# Designing a minibinder against the FAD assembly factor SdhE

The target is the FAD assembly factor SdhE from Pseudomonadota.

Target sequence: MSEKSKLLWRCRRGVKELDVLFTQFVESSYDALTDLEKQAFNKLLAIEDPDILGFMLYDVKPTDPEVASIVKKIHTSI

Starting minibinder: QSEFRRRLREVRRRLRGASPREKQRIILEFARTVTEAEMRRAYPDDSGGRALIILRKLKKAFIAKNGRKRILRRILALRLEALIAEQ

Here is the predicted structure of the unmutated complex.
């Protein structure tokens, strides 16, 4: 199973909004990310769903600049 | 754009106490009627840049015919709501 395929498994959160956002982002943008951006995405995926929802849907700003950077990139991809 | 600022205050007032479904309707109707020029003048800072990008995407997503596109439109509407609520 490829790195991307393993990542897509982690992207399936069981929450419609997150599933759609993450799947679209990986399909459209993941291959062009730098290694640092990929690390940031993995860090985002390790966060609990309620916090991720705040960042993605309700404009709650992450305190971690690395996480804030990838959240912004996902927002621009849609 | 004193008329547009009145429209924004009215939209904010209508959003107060509205159900999530009603909020979606209010935001989508606002997005349908507002122009890019109006948004640019009302939000000349970095926030206005984000609101303008979201508005453009919403206008393109207005006819969302499948579940995925409807979810994306809902997300865009939520983001626009959050940005206009900051004022």
């Amino acid at each position: 199973m490829s790195e991307k395929s393993k990542l897509l498994w982690r992207c399936r959160r069981g929450v419609k909004e997150l599933d759609v956002l993450f799947t679209q982002f990986v399909e459209s943008s993941y291959d062009a990310l730098t290694d640092l951006e990929k690390q940031a995405f993995n860090k985002l995926l390790a966060i609990e769903d309620p916090d991720i929802l705040g960042f993605m849907l309700y404009d709650v700003k992450p305190t971690d600049p690395e996480v804030a950077s990838i959240v912004k990139k996902i927002h621009t991809s849609i | 754009q004193s008329e547009f600022r009145r429209r924004l205050r009215e939209v904010r007032r209508r959003l107060r106490g509205a159900s999530p479904r009603e909020k979606q309707r209010i935001i989508l109707e606002f997005a349908r009627t507002v122009t890019e020029a109006e948004m640019r003048r009302a939000y000349p800072d970095d926030s206005g840049g984000r609101a303008l990008i979201i508005l453009r995407k919403l206008k393109k997503a207005f006819i969302a015919k499948n579940g995925r596109k409807r979810i994306l439109r809902r997300i865009l509407a939520l983001r626009l709501e959050a940005l206009i609520a900051e004022q």

Every structure and outcome here is a computational prediction, with no lab measurement behind it.

## Around the target's C-terminus and Leu57

The first candidate carries p.Ser47Pro + p.Lys57Gln + p.Leu78Ile, and its predicted affinity falls sharply from that of the starting design, our initial baseline. In that design, binder Lys57 hydrogen-bonds to the backbone of target Thr76 and Ile78, binder Leu78 rests against target Leu57, and binder Ser47 sits in a loop without lasting target contact. The candidate has no reliable bound arrangement, so its contacts cannot identify a culprit.

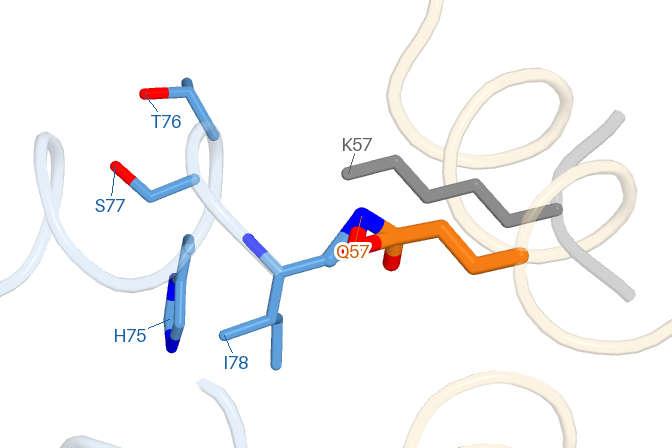
The p.Lys57Gln swap beside target His75, Thr76, Ser77 and Ile78, with the old side chain in gray, the new one in orange and target residues in blue. The close-ups each come from a single predicted structure, whose polar contacts are dashed; the text goes by what most predictions agree on, which may be fewer bonds.

As for p.Lys57Gln + p.Leu78Ile + p.Ala82Lys, this candidate is predicted to bind much more tightly, and it becomes the baseline. Binder Gln57, in helix 4, still touches target Ile78 but now hydrogen-bonds to the backbone of target His75. In helix 5, binder Ile78 reaches target Tyr58 as well as Leu57, and binder Lys82 lies against target Tyr58 and Asp59, where alanine only grazed Asp59. Binder Lys60 also gains a hydrogen bond to the backbone of target Ile78. Binder Arg50 loses its salt bridge to target Asp59, but binder Glu86 no longer crowds that like charge.

Broader coverage of the target's Tyr58 loop may explain the gain, though no swap is isolated. Two swaps are shared with the first candidate, so the contrast lies in leaving out the proline, adding the lysine, or both.

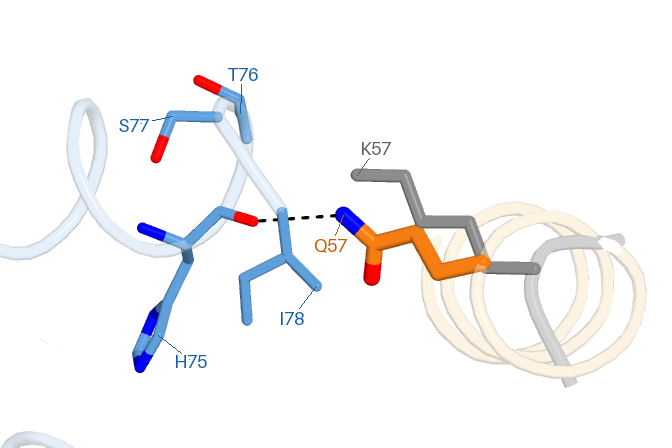
The p.Lys57Gln swap with target His75, Thr76, Ser77 and Ile78.

## Helix 5 and target residues 16 to 21

Introduce p.Lys60Met + p.Ile71Met + p.Ile78Lys and what you get is a steep decline in predicted binding. In the baseline, binder Ile71 sits against target Lys16, Glu17 and Val20. The candidate lengthens that side chain, removes the hydrogen-bonding group of binder Lys60 and puts a charge where binder Ile78 meets target Leu57 and Tyr58. Any of these could matter, and no dependable complex emerges to tell them apart.

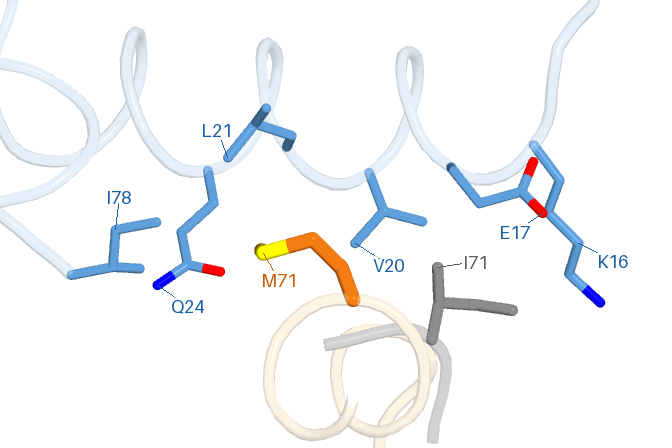
The p.Ile71Met swap near target Lys16, Glu17, Val20 and Leu21.

With p.Lys60Ala + p.Leu72Tyr + p.Ile75Val, the predicted association deteriorates badly, leaving the binder's placement uncertain. Binder Leu72 normally touches target Val20, while binder Ile75 nestles among target Glu17, Leu21 and Leu57. Tyrosine adds bulk and valine removes a carbon, so both may spoil a close hydrophobic fit. The hydrogen bond from binder Lys60 is given up as well.

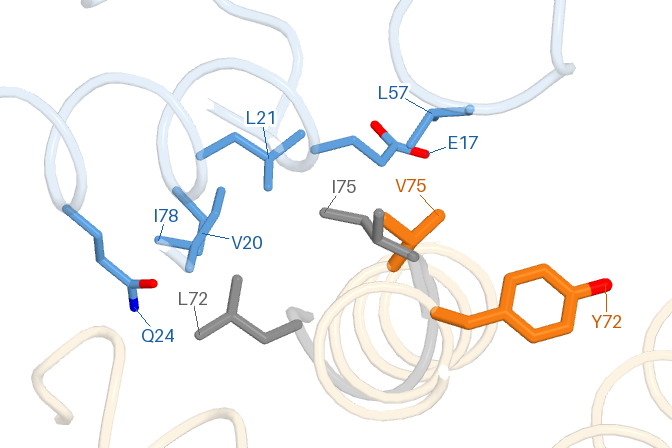
The p.Ile75Val and p.Leu72Tyr swaps with target Glu17, Val20, Leu21 and Leu57.

Next comes p.Lys60Val + p.Ile71His + p.Ile75Trp. Predicted binding is greatly diminished, again without a convincing complex. Rings replace the two binder isoleucines that flank target Glu17, and may be too bulky there. Binder Lys60 has now changed in three unsuccessful candidates, but never alone, so its importance is unclear.

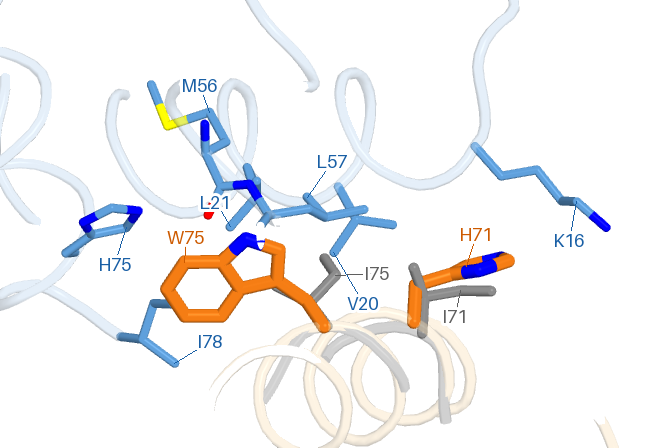
The p.Ile75Trp and p.Ile71His swaps, laid onto the baseline pose, near target Lys16, Val20, Leu21 and Leu57.

Were the binder to take on p.Ile71Arg, the expected result would be a large loss of binding. This swap alone is enough to leave no credible docked structure. Arginine might seem a natural partner for target Glu17, but it is long, and target Lys16 is also close by. Together with the methionine and histidine candidates, this suggests that binder position 71 has room only for a compact side chain.

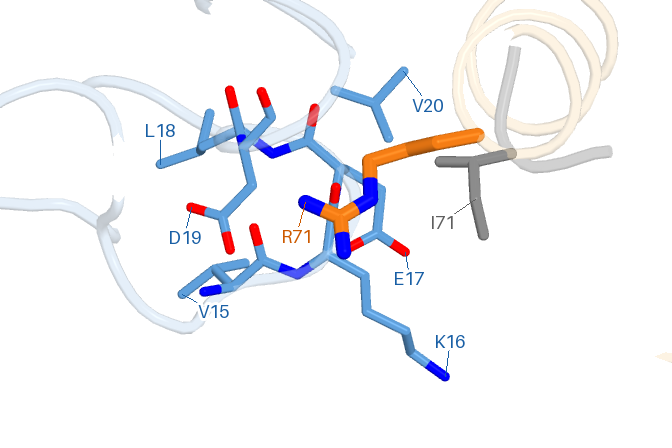
The p.Ile71Arg swap, laid onto the baseline pose, beside target Lys16, Glu17, Asp19 and Val20.

## The binder's N-terminus

Predicted affinity following p.Gln1Pro stays about level with the baseline, which keeps its place. Neither glutamine nor proline at the binder's first position makes lasting contact with the target. The salt bridge from binder Arg50 to target Asp59 reappears, with no evident benefit.

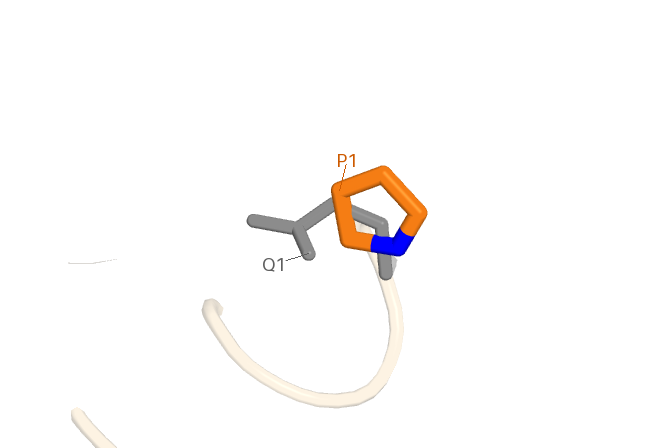
The p.Gln1Pro swap, with no target residue close enough to be drawn.

## Target Glu17 and Tyr58

A binder with p.Arg74Gly is predicted to hold the target far more loosely. Binder Arg74 forms a salt bridge with target Glu17, and without it no well-defined complex is found. Glycine removes the charge and also tends to destabilize helices, so the loss could reflect the missing bridge, a looser helix 5, or both.

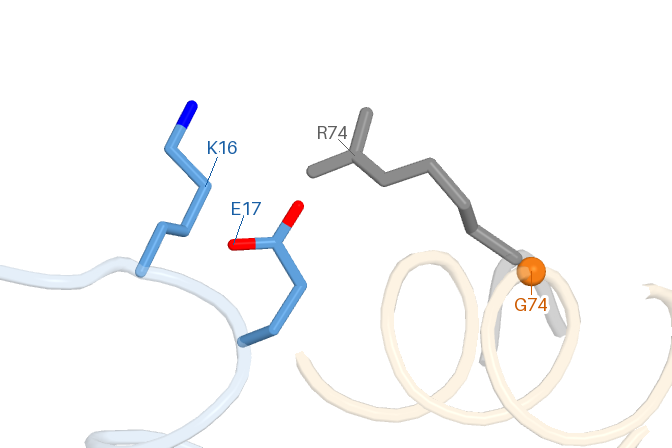
The p.Arg74Gly swap next to target Lys16 and Glu17.

Make the swaps p.Arg74His + p.Lys82Ile and computed binding drops steeply, with no trustworthy pose. Histidine is shorter than arginine and mostly neutral, making it a poor substitute opposite target Glu17. Binder position 82 also loses its positive charge beside target Tyr58 and Asp59, so the blame cannot be assigned to either swap.

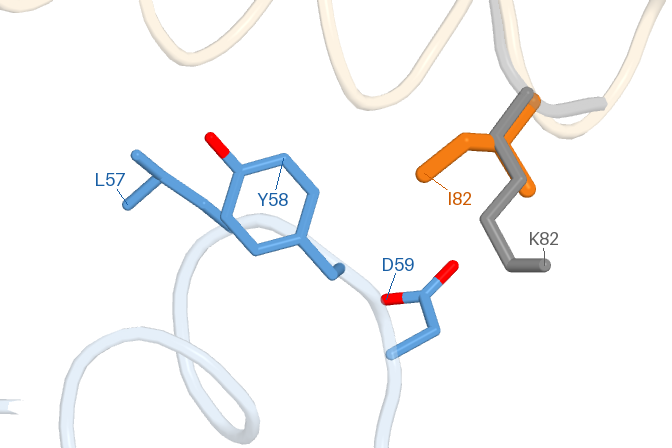
The p.Lys82Ile swap, laid onto the baseline pose, with target Leu57, Tyr58 and Asp59.

## The loop before helix 5

With p.Ile63Asp, the modelled association improves, and this candidate becomes the baseline. Binder residue 63 has no steady target contact before or after. Elsewhere, binder Leu72 now reaches target Ile78, while binder Lys60 loses its hydrogen bond to that residue, so that bond appears dispensable. Aspartate may suit the loop better and subtly reposition helix 5, but the contacts offer no direct explanation.

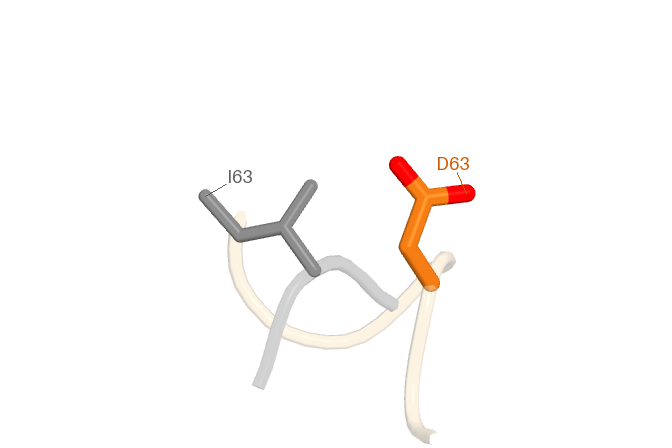
The p.Ile63Asp swap, with no target residue near enough to appear.

## Target Asp59 and His75

Here the candidate is p.Arg50Gln + p.Gln57Phe + p.Arg79Tyr. Predicted binding is severely reduced, and the binder finds no reliable position. In the baseline, binder Arg79 lies against target Leu57 and His75, hydrogen-bonds to His75 and forms a salt bridge with target Asp59. Tyrosine cannot supply that charge, and phenylalanine cannot replace the hydrogen bond from binder Gln57 to the target backbone. These seem likelier causes than the change at binder Arg50, which has no steady contact in this baseline.

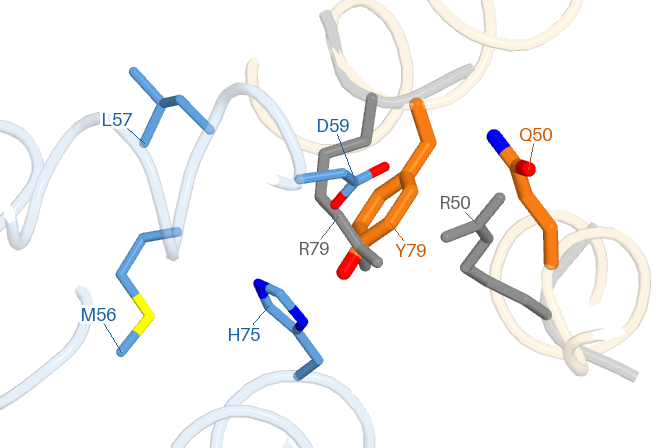
The p.Arg79Tyr and p.Arg50Gln swaps, laid onto the baseline pose, near target Met56, Leu57, Asp59 and His75.

Giving the binder p.Arg74Glu + p.Arg79Asn would bring a large predicted loss of binding. Both arginines pair with acidic target residues. Glutamate at binder position 74 would face the like charge of target Glu17, while asparagine at 79 is short and has no charge to offer target Asp59. Losing both bridges plausibly explains why no convincing complex forms.

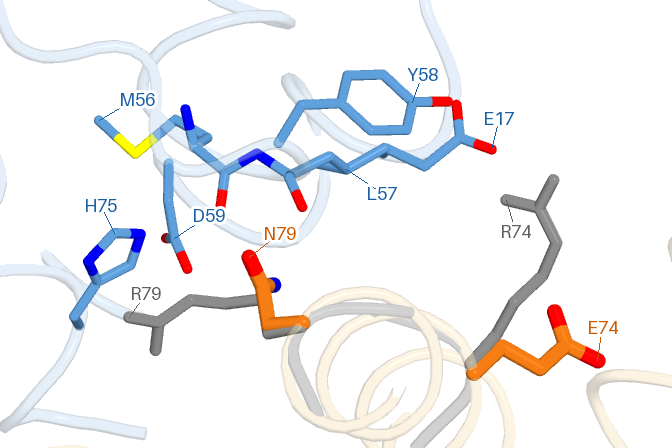
The p.Arg79Asn and p.Arg74Glu swaps, laid onto the baseline pose, with target Glu17, Leu57, Asp59 and His75.

## Back at the N-terminus

Following p.Gln1Pro, this time on the baseline containing Asp63, predicted affinity is roughly maintained. The binder's first residue again stays clear of the target, and the swap is not carried forward.

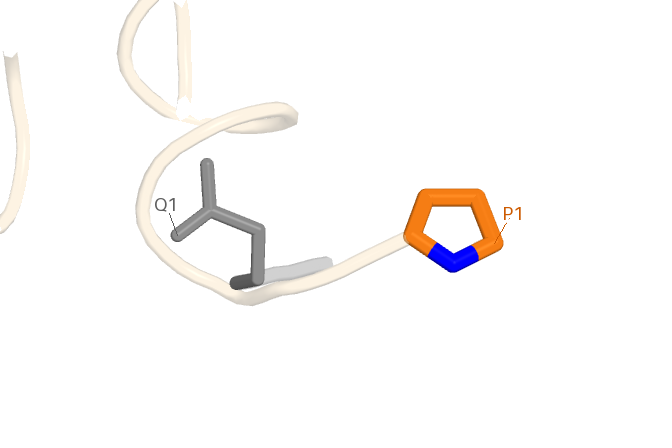
The p.Gln1Pro swap, with the baseline binder laid onto the new pose and no target residue close enough to be drawn.

## Around target Ile78 and Val20

The candidate with p.Arg50Gln + p.Leu76Ala is predicted to bind more loosely. Binder Leu76 leans on target Ile78, a contact that alanine fails to keep. Binder Gln50 only brushes target Asp59 and Lys61. Meanwhile, binder Arg79 loses its salt bridge to target Asp59, and binder Glu86 moves near that like charge. Reduced hydrophobic contact and poorer charge pairing could both contribute.

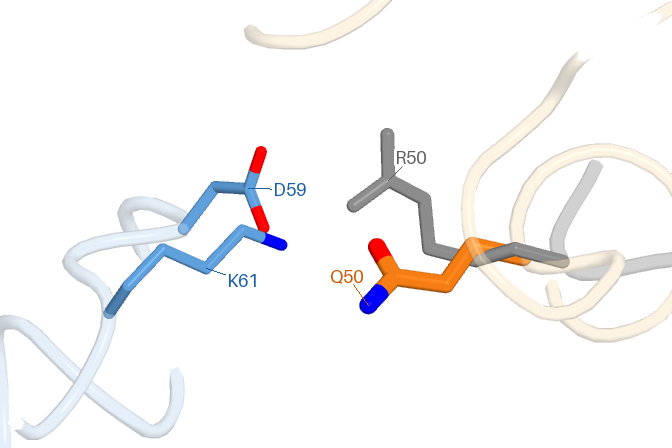
The p.Arg50Gln swap beside target Asp59 and Lys61.

Introduce p.Ile71Trp + p.Leu72Trp + p.Arg74Leu and predicted binding falls a long way, with no dependable pose remaining. Two tryptophans probably overcrowd the spot where binder Ile71 and Leu72 meet target Val20. Leucine at binder position 74 also forfeits the salt bridge to target Glu17. It suits helices well, but the accompanying swaps keep it from revealing whether charge or helix stability matters more there.

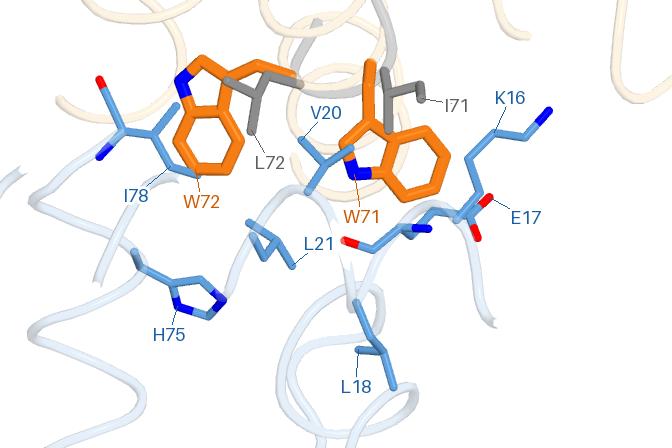
The p.Ile71Trp and p.Leu72Trp swaps, laid onto the baseline pose, among target Lys16, Glu17, Val20, Leu21 and Ile78.

With p.Gln57Trp + p.Leu76Met, the computed association weakens greatly, although a bound pose survives. Both new binder side chains still touch target Ile78. The hydrogen bond from binder position 57 shifts from the backbone of target His75 to that of Ile78. The bulky ring may fit less well, but such modest contact changes do not account for so large a drop.

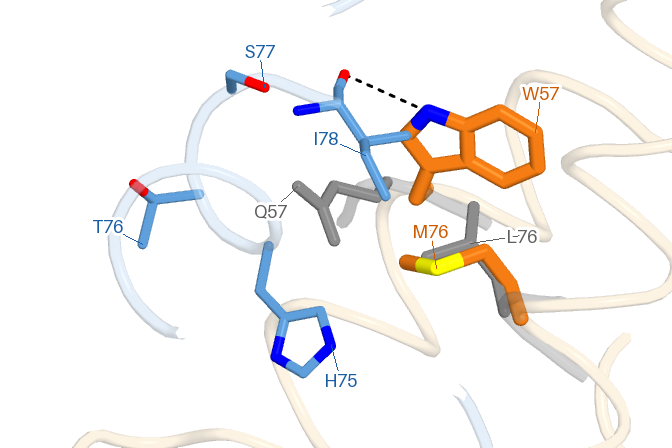
The p.Gln57Trp and p.Leu76Met swaps with target His75, Thr76, Ser77 and Ile78.

Now consider p.Phe4Ile + p.Ile71Thr. Predicted binding is enhanced, and both swaps enter the baseline. Binder Thr71 touches target Lys16, Glu17 and Val20, just as isoleucine did. Threonine keeps the branched shape while being smaller and more polar, which may suit a partly charged surface. Binder residue 4, in helix 1, has no lasting target contact in either form, but it could act through the fold, so threonine cannot take sole credit.

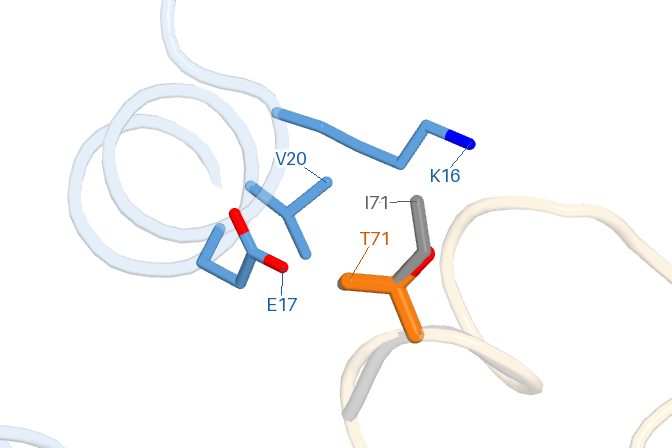
The p.Ile71Thr swap against target Lys16, Glu17 and Val20.

Were the binder to adopt p.Leu72Val + p.Lys82Gly, the predicted result would be a major loss of binding, with no settled pose. Valine may be too short to span target Val20 and Ile78 as binder Leu72 does, and glycine has nothing to lay against target Tyr58. Both also favor helices less than the residues they replace.

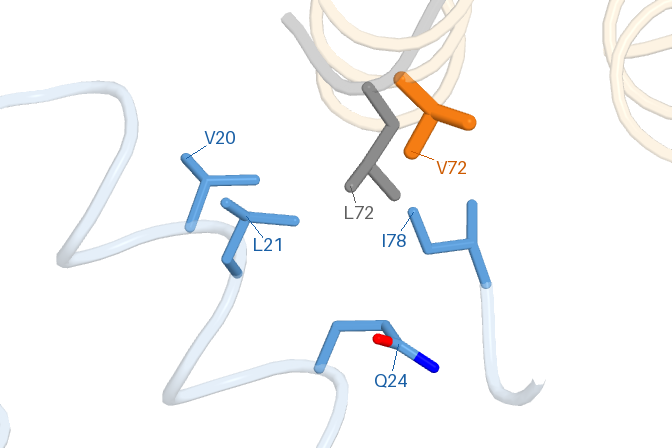
The p.Leu72Val swap, laid onto the baseline pose, near target Val20, Leu21, Gln24 and Ile78.

## What SdhE wants from a binder

The best design carries p.Phe4Ile + p.Lys57Gln + p.Ile63Asp + p.Ile71Thr + p.Leu78Ile + p.Ala82Lys. It is predicted to bind far better than the starting design, with a confidently modelled interface.

Final sequence: QSEIRRRLREVRRRLRGASPREKQRIILEFARTVTEAEMRRAYPDDSGGRALIILRQLKKAFDAKNGRKRTLRRILAIRLEKLIAEQ

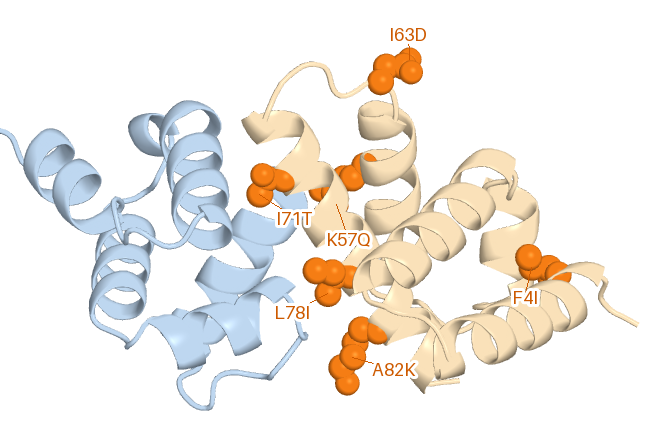
The whole final complex, with the target in pale blue, the binder in pale orange and side chains that differ from the start as orange spheres.

The predictions favor a helix presenting medium-sized hydrophobic side chains. Binder Leu72 and Leu76 cover target Ile78, with Leu72 also meeting Val20. Binder Ile75 and Ile78 cover target Leu57, reaching Leu21 and Tyr58 respectively. Binder position 71 appears to need something compact, such as threonine or isoleucine.

Around that core, the models favor long, positively charged side chains. Binder Arg74 pairs with target Glu17, Arg68 with target Glu27, and Arg79 and, less consistently, Arg50 with target Asp59, while binder Lys82 rests on target Tyr58. From helix 4, binder Gln57 offers an amide to the backbone of target His75 and Ile78.

The predictions argue against long or bulky residues at binder position 71 and against giving up Arg74. With less certainty, because those swaps came in groups, they also discourage aromatic rings at binder positions 57, 72 and 75, shorter side chains at 72, 75 and 76, a charge at 78, and replacing Arg79 or Lys82.